The target is the head-to-tail stopper from Reyvirus: MADGFAFPYMVQTYSTVLDSWYDGSTWQDIRDASVALRDTARRTAANTEKRIVYRVPGSTEYGRDSRESLHIVWQGKRVPDWLGQSVASN

The starting binder is a nanobody: QVQLAESGGGLVQAGGSLRLSCAASGRLADSNAAGWFRQAPGKERDFVAGIIGFGTQIYYADSVKGRFTITRDNYKNTLYLQMDSLKPEDTAVYYCKGAEEDSSTGDLTDVWGQGTLVTVSS

The two are predicted to dock like this:
């Protein structure tokens, strides 16, 4: 029940103005995150770097801390058609 | 071409306040992101505050958090920086920054204002 985030997929956009990635929406699965990423792409400049990351919460294990980490699912300027698609019989 | 123009700088005593303005001549790209930067003599240009969209996300450098407030007036197409509790170390030229998309290439180009000087005396 409490393993990981309920919405582990996050859309992020790189801002050249702020010289950093900034957070967008979060989602339960890659399909919904990919829809959101394509919506973000329509609303930003064509060559803006954008990505989907998977968030893993930080934890305390046997005498050690770990920090929340972000795992890149996909990053680039142009969203490929295959991202977020299920394996199709077509 | 989008142009940015800062105003509102000047000389102020420590503990005082100033409000900077940055007027934009057009719509900024990159989710309408905009920010304030400053450059003290002999130093690199440092981030001060930033805003995404029309106030959706706001960011501050640790050194100014709680003292400075970034806002945006969408009707006037103007970005503001309210600076309270000013300190001598806030002395710098303040620049606003945005981005513009080249419609032919899709490339993002940084757009800077010319700067406005803030001097905080002790």
């Amino acid at each position: 029940m409490a393993d990981g985030f309920a919405f582990p997929y996050m859309v992020q956009t790189y801002s050249t103005v702020l010289d950093s990635w900034y957070d967008g929406s979060t989602w339960q699965d890659i399909r919904d995150a990919s829809v959101a990423l394509r919506d973000t792409a329509r609303r930003t400049a064509a060559n803006t770097e954008k990505r989907i990351v998977y968030r893993v919460p930080g934890s305390t294990e046997y005498g050690r801390d770990s920090r929340e980490s972000l795992h890149i699912v996909w990053q680039g300027k142009r969203v490929p058609d295959w991202l977020g698609q299920s394996v199709a019989s077509n | 071409q989008v142009q940015l123009a800062e105003s509102g700088g000047g000389l102020v005593q420590a503990g005082g306040s100033l409000r900077l303005s940055c007027a934009a001549s057009g719509r900024l790209a990159d989710s309408n992101a905009a920010g304030w930067f400053r450059q003290a003599p002999g130093k690199e240009r440092d981030f001060v505050a930033g805003i995404i969209g029309f106030g959706t996300q706001i960011y501050y450098a640790d050194s100014v958090k709680g003292r400075f407030t970034i806002t945006r007036d969408n009707y006037k197409n103007t970005l503001y920086l309210q600076m309270d509790s000013l300190k001598p170390e806030d002395t710098a030229v303040y620049y606003c920054k945005g981005a513009e998309e080249d419609s032919s290439t899709g490339d993002l180009t940084d757009v800077w204002g010319q700067g406005t000087l803030v001097t905080v005396s002790s």

The site spans two stretches of the target. In Tyr14 to Asp23, strands flank a loop carrying Thr16 and the hydrophobic Val17 and Leu18. In Arg43 to Thr48, a helix ends in a loop of small and polar residues. Numbering is sequential along each chain and follows no antibody scheme. All structures and binding effects here are computed and would need confirming by experiment.

## Trial 1: A33L+L108N

Binder Ala33 in CDR1 grows to leucine, and Leu108 in CDR3 becomes asparagine. Their original contacts are unknown because the starting nanobody cannot be placed reliably. The pair is predicted to weaken binding. Placement stays uncertain, and the two effects cannot be separated here.

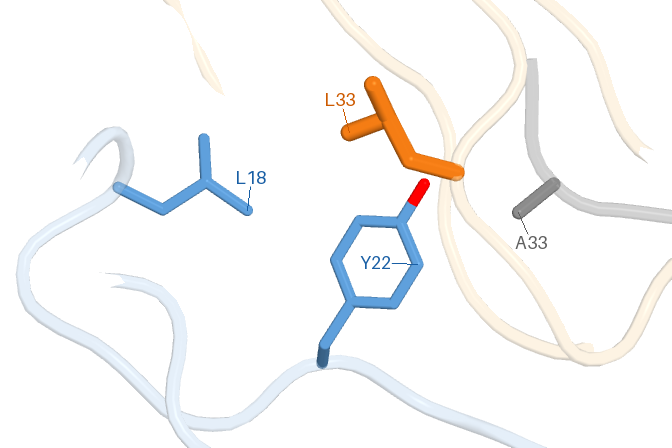
A33L, with the old binder laid onto the new pose, shows the old side chain in gray, the new in orange, and target Leu18 and Tyr22 in blue. The close-ups each come from a single predicted structure, whose polar contacts are dashed; the text goes by what most predictions agree on, which may be fewer bonds.

## Trial 2: G98I+E101K

In the binder's CDR3, Gly98 gains a branched side chain and Glu101 reverses charge. Neither has known contacts. The combination is predicted to be neutral, and no dependable binding mode emerges.

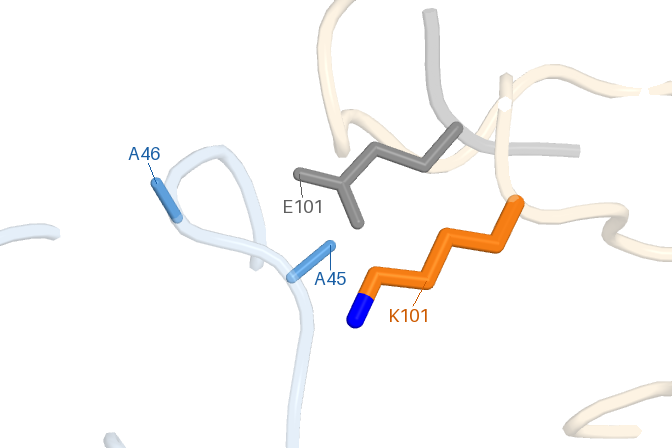
E101K beside target Ala45 and Ala46.

## Trial 3: A99R

A long, positively charged arginine replaces binder Ala99, a CDR3 residue with no established partner. The result is a poorer predicted binder, with no trustworthy contacts to explain why.

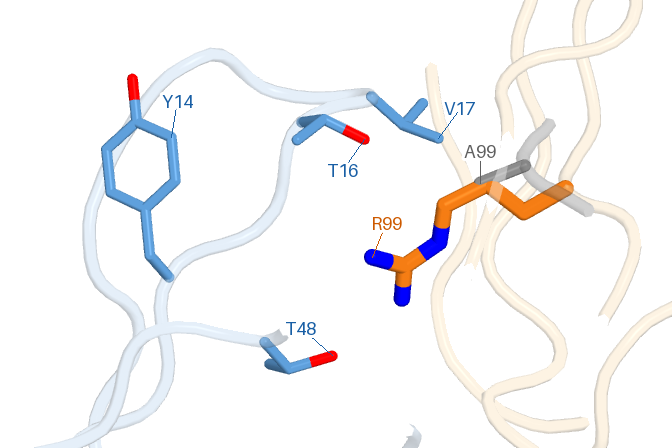
A99R with target Tyr14, Thr16, Val17 and Thr48.

## Trial 4: A34R+E101S

Binder Ala34 in CDR1 becomes arginine and Glu101 becomes serine, again without known starting contacts. Predicted binding is about unchanged. Placement remains unsettled, suggesting, as in trial 2, that a more positive charge is not enough.

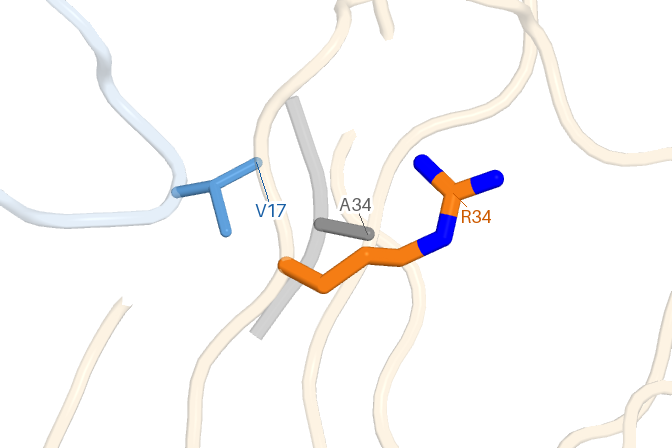
A34R near target Val17.

## Trial 5: G98V

Binder Gly98, with no defined partner, changes to valine. The edit is computed to be neutral. The valine only grazes target Val17, probably too lightly to matter.

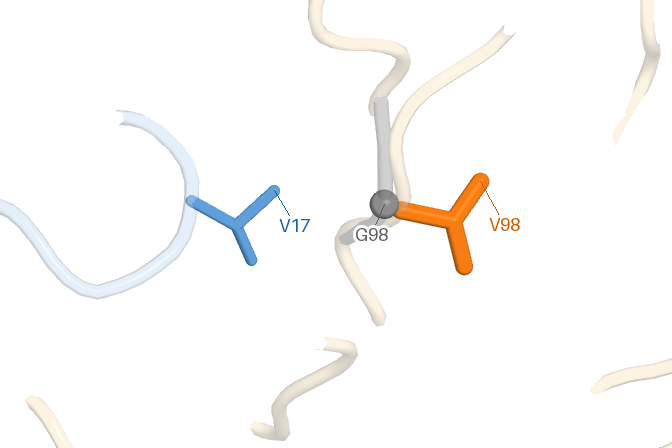
G98V beside target Val17.

## Trial 6: G106P+D110G

Proline restricts the binder's CDR3 backbone at Gly106, while Asp110 loses its acidic side chain. Neither original residue has assignable contacts. By the model, this variant is less likely to bind. Altered loop shape may be responsible, but the structure is too uncertain to tell.

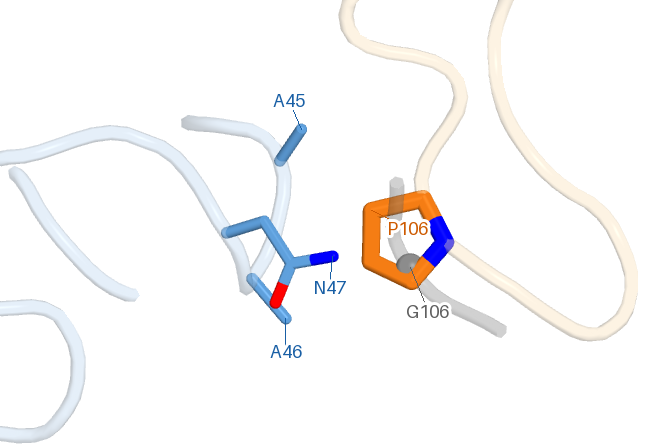
G106P with target Ala45, Ala46 and Asn47.

## Trial 7: A99P

Binder Ala99, its contacts still unknown, becomes proline. This is computed to be unfavorable, leaving the starting design as the running best. No reliable contacts explain it, though the losses with both arginine and proline hint that alanine suits this loop.

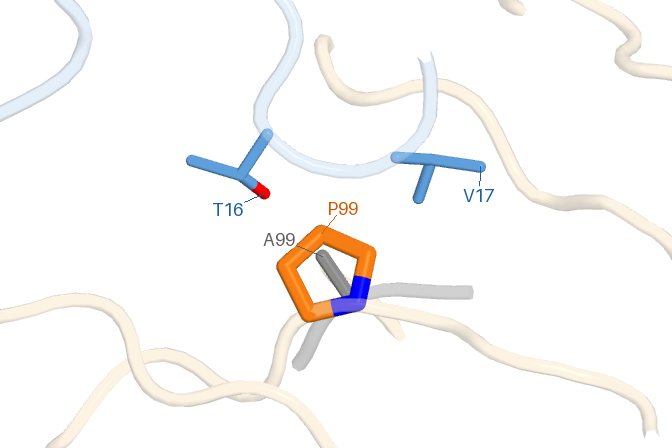
A99P near target Thr16 and Val17.

## Trial 8: L108N

Binder Leu108, with no established partner, changes to asparagine on its own. The edit is predicted to strengthen binding and gives a new running best.

The nanobody now has a credible placement, with Asn108 resting against target Ala45 and hydrogen bonding through its backbone to target Asn47. A smaller polar side chain may suit this partly polar loop better than leucine. The result also implicates A33L in trial 1's loss.

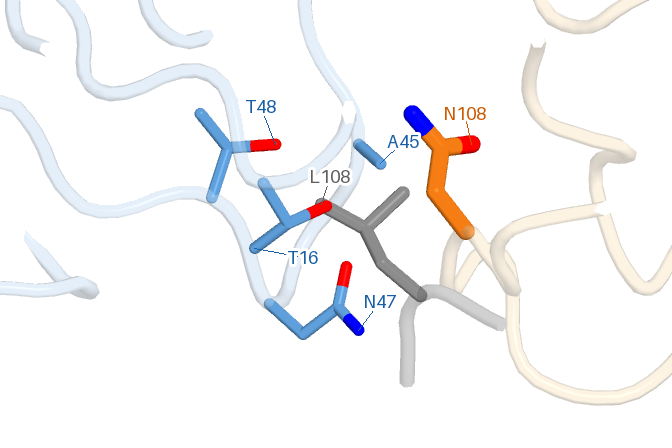
L108N with target Thr16, Ala45, Asn47 and Thr48.

## Trial 9: A34L+I52V+D107T

Binder Ala34 brushes target Val17 and Leu18, Ile52 in CDR2 lies against target Leu18 and Tyr22, and Asp107 in CDR3 meets target Asn47. Changing them to leucine, valine and threonine is predicted to be strongly deleterious. The placement becomes unreliable. Crowding at position 34 or lost packing at the others could contribute, but no edit is isolated.

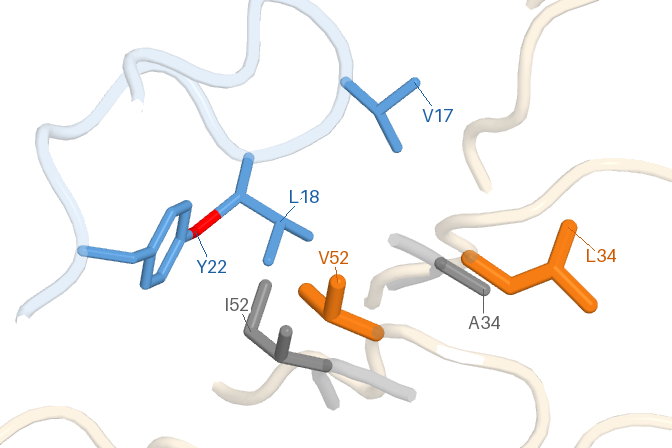
I52V and A34L with target Val17, Leu18 and Tyr22.

## Trial 10: A34T+G35L+D110L

Binder Ala34 and Gly35, both skimming target Val17 and Leu18, grow larger. Leucine also replaces binder Asp110, which touches and hydrogen bonds to target Thr16. This is a far poorer predicted binder, without a settled position. Leucine's side chain cannot supply that hydrogen bond, and added CDR1 bulk may also interfere.

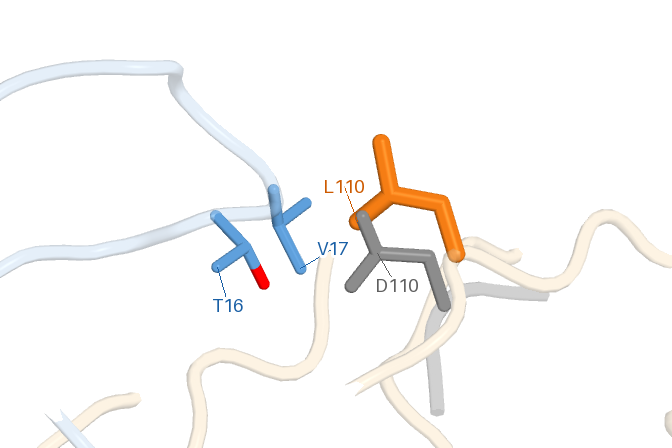
D110L beside target Thr16 and Val17.

## Trial 11: N108D

Binder Asn108, which contacts target Ala45 and Asn47, becomes the similarly shaped but charged aspartate. Predicted binding hardly moves, so asparagine stays. Aspartate keeps the same packing and backbone hydrogen bond, suggesting that size and polarity matter more here than charge.

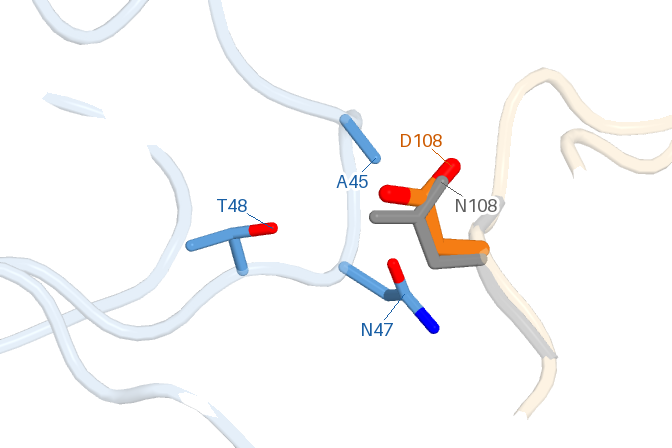
N108D with target Ala45, Asn47 and Thr48.

## Trial 12: A33S+G98W+G106W

Serine replaces binder Ala33, which sits against target Val17 and Leu18. Tryptophans replace binder Gly98, which grazes target Val17, and binder Gly106, whose backbone hydrogen bonds to that of target Ala46. The set is computed to be highly unfavorable. No clear binding mode survives, perhaps because the large rings distort CDR3, though serine may share the blame.

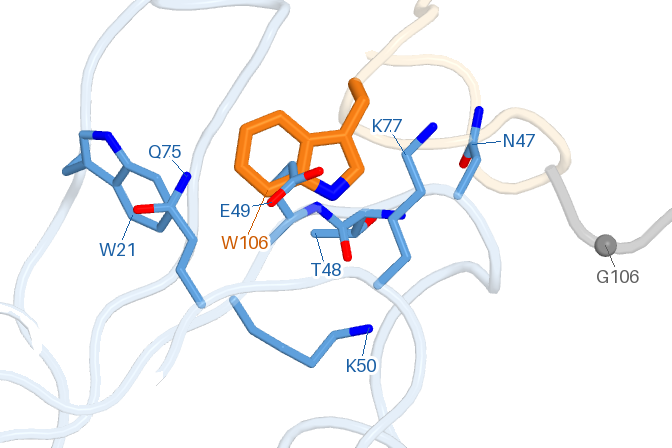
G106W, laid onto the earlier design's pose, with target residues including Trp21, Asn47 and Thr48.

## Trial 13: A33N

Binder Ala33, nestled against target Val17 and Leu18, becomes asparagine. The model makes this variant less likely to bind, and its placement is uncertain. Leucine, serine and asparagine here have all appeared in poorer designs, consistent with a snug hydrophobic spot suited to a methyl group.

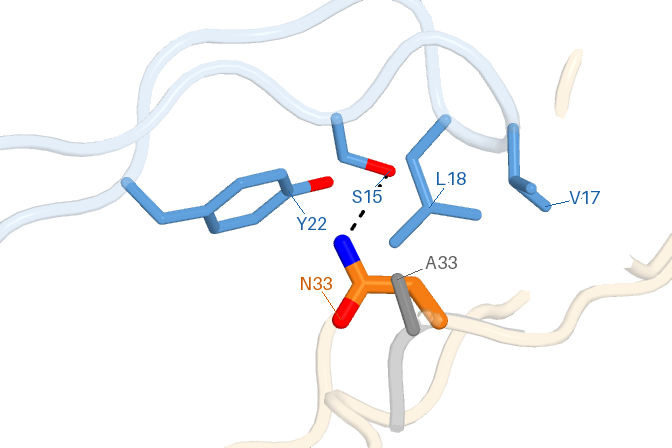
A33N with target Ser15, Val17, Leu18 and Tyr22.

## Trial 14: N32E+I52Y

Binder Asn32 in CDR1, which has no consistent partner, becomes glutamate. Binder Ile52, against target Leu18 and Tyr22, becomes tyrosine. The pair is predicted to be beneficial and is carried forward.

Glu32 hydrogen bonds to target Ser15 and lies against it and Val17. Tyr52 meets target Tyr22 and hydrogen bonds to target Thr13. Binder Phe47 gains contact with target Leu18, while binder Gln57 loses a hydrogen bond to the backbone of target Asp23. Longer side chains with polar tips plausibly reach more of the target's hydroxyl groups, though neither edit can be credited alone.

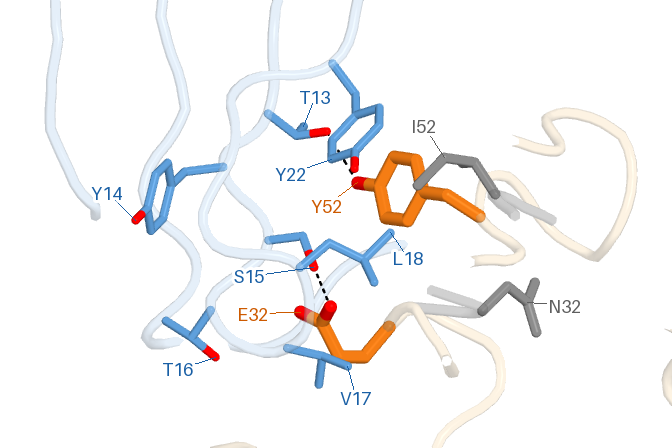
I52Y and N32E with target Thr13 through Leu18 and Tyr22.

## Trial 15: S31D+G53P+E101R

Binder Ser31 in CDR1, touching target Thr44, becomes aspartate. Binder Gly53 in CDR2 and Glu101, neither in regular contact, become proline and arginine. The result is a better predicted binder and becomes the running best.

Asp31 keeps the Thr44 contact and hydrogen bonds to the backbone of target Ala45. Pro53 leans on target Tyr22, and Arg101 on target Ala45. Binder Tyr52 now touches target Leu18 and shifts its hydrogen bond from target Thr13 to Ser20. Binder Ala33 and Tyr59 lose contact with target Val17 and Tyr22, respectively. Fuller coverage around target Ala45 and a stiffer CDR2 may explain the joint gain.

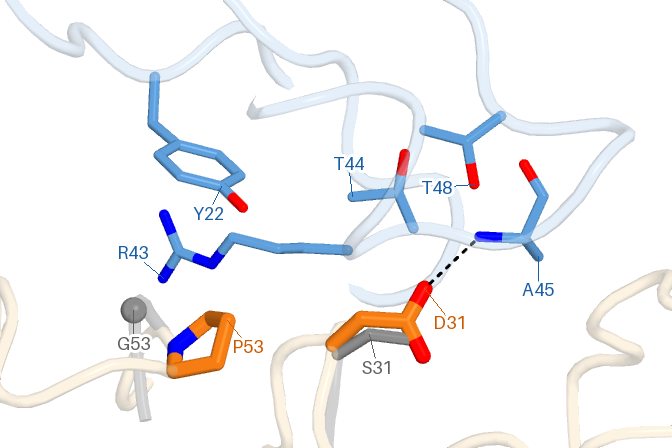
S31D and G53P with target Tyr22, Arg43, Thr44, Ala45 and Thr48.

## Trial 16: A34V

Binder Ala34, lightly touching target Val17 and Leu18, becomes valine. The edit is computed to be favorable and is kept.

Valine's own contacts stay slight, but binder Glu32 gains a hydrogen bond to the backbone of target Thr16, and binder Ala33 regains target Val17. The benefit may be indirect, with a compact hydrophobic side chain helping to position CDR1. Arginine, leucine and threonine appeared here only alongside other edits, so their individual effects are unknown.

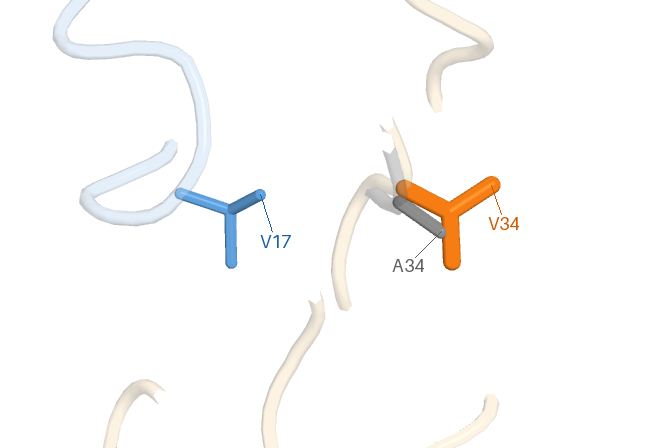
A34V beside target Val17.

## The resulting design

The overall best carries S31D+N32E+A34V+I52Y+G53P+E101R+L108N. It is a far better predicted binder than the start, with moderate confidence in its modelled interface.

Its sequence is: QVQLAESGGGLVQAGGSLRLSCAASGRLADDEAVGWFRQAPGKERDFVAGIYPFGTQIYYADSVKGRFTITRDNYKNTLYLQMDSLKPEDTAVYYCKGAERDSSTGDNTDVWGQGTLVTVSS

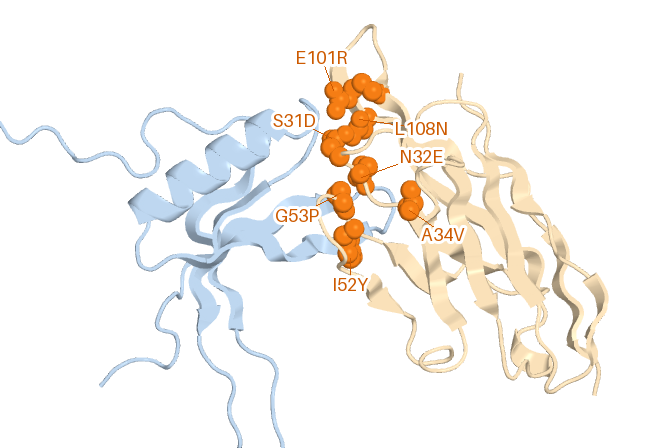
The whole final complex, with the target pale blue, the binder pale orange and side chains that differ from the start as orange spheres.

## What this target wants

The predictions favor hydrophobic cover for target Val17, Leu18 and Tyr22. The binder supplies a small Ala33, the framework aromatics Phe37 and Phe47, and the rings of Tyr52 and Pro53, with Val34 apparently in support. Around them, polar side chains form hydrogen bonds: binder Glu32, Lys97 and Asp110 along target Ser15 to Val17, and binder Gln57, once again, with target Asp23.

Along target Arg43 to Asn47, the favored design uses binder Asp31, Phe54, Arg101 and Asp107 for packing. Backbone hydrogen bonds come from binder Gly106 and a compact polar residue at 108, either asparagine or aspartate.

The predictions argue against larger or polar residues at binder position 33, and against arginine or proline at 99. Bulk at binder Gly35 or Gly106, tryptophan at 98 and removal of Asp110 also look risky, although that evidence comes only from combined edits.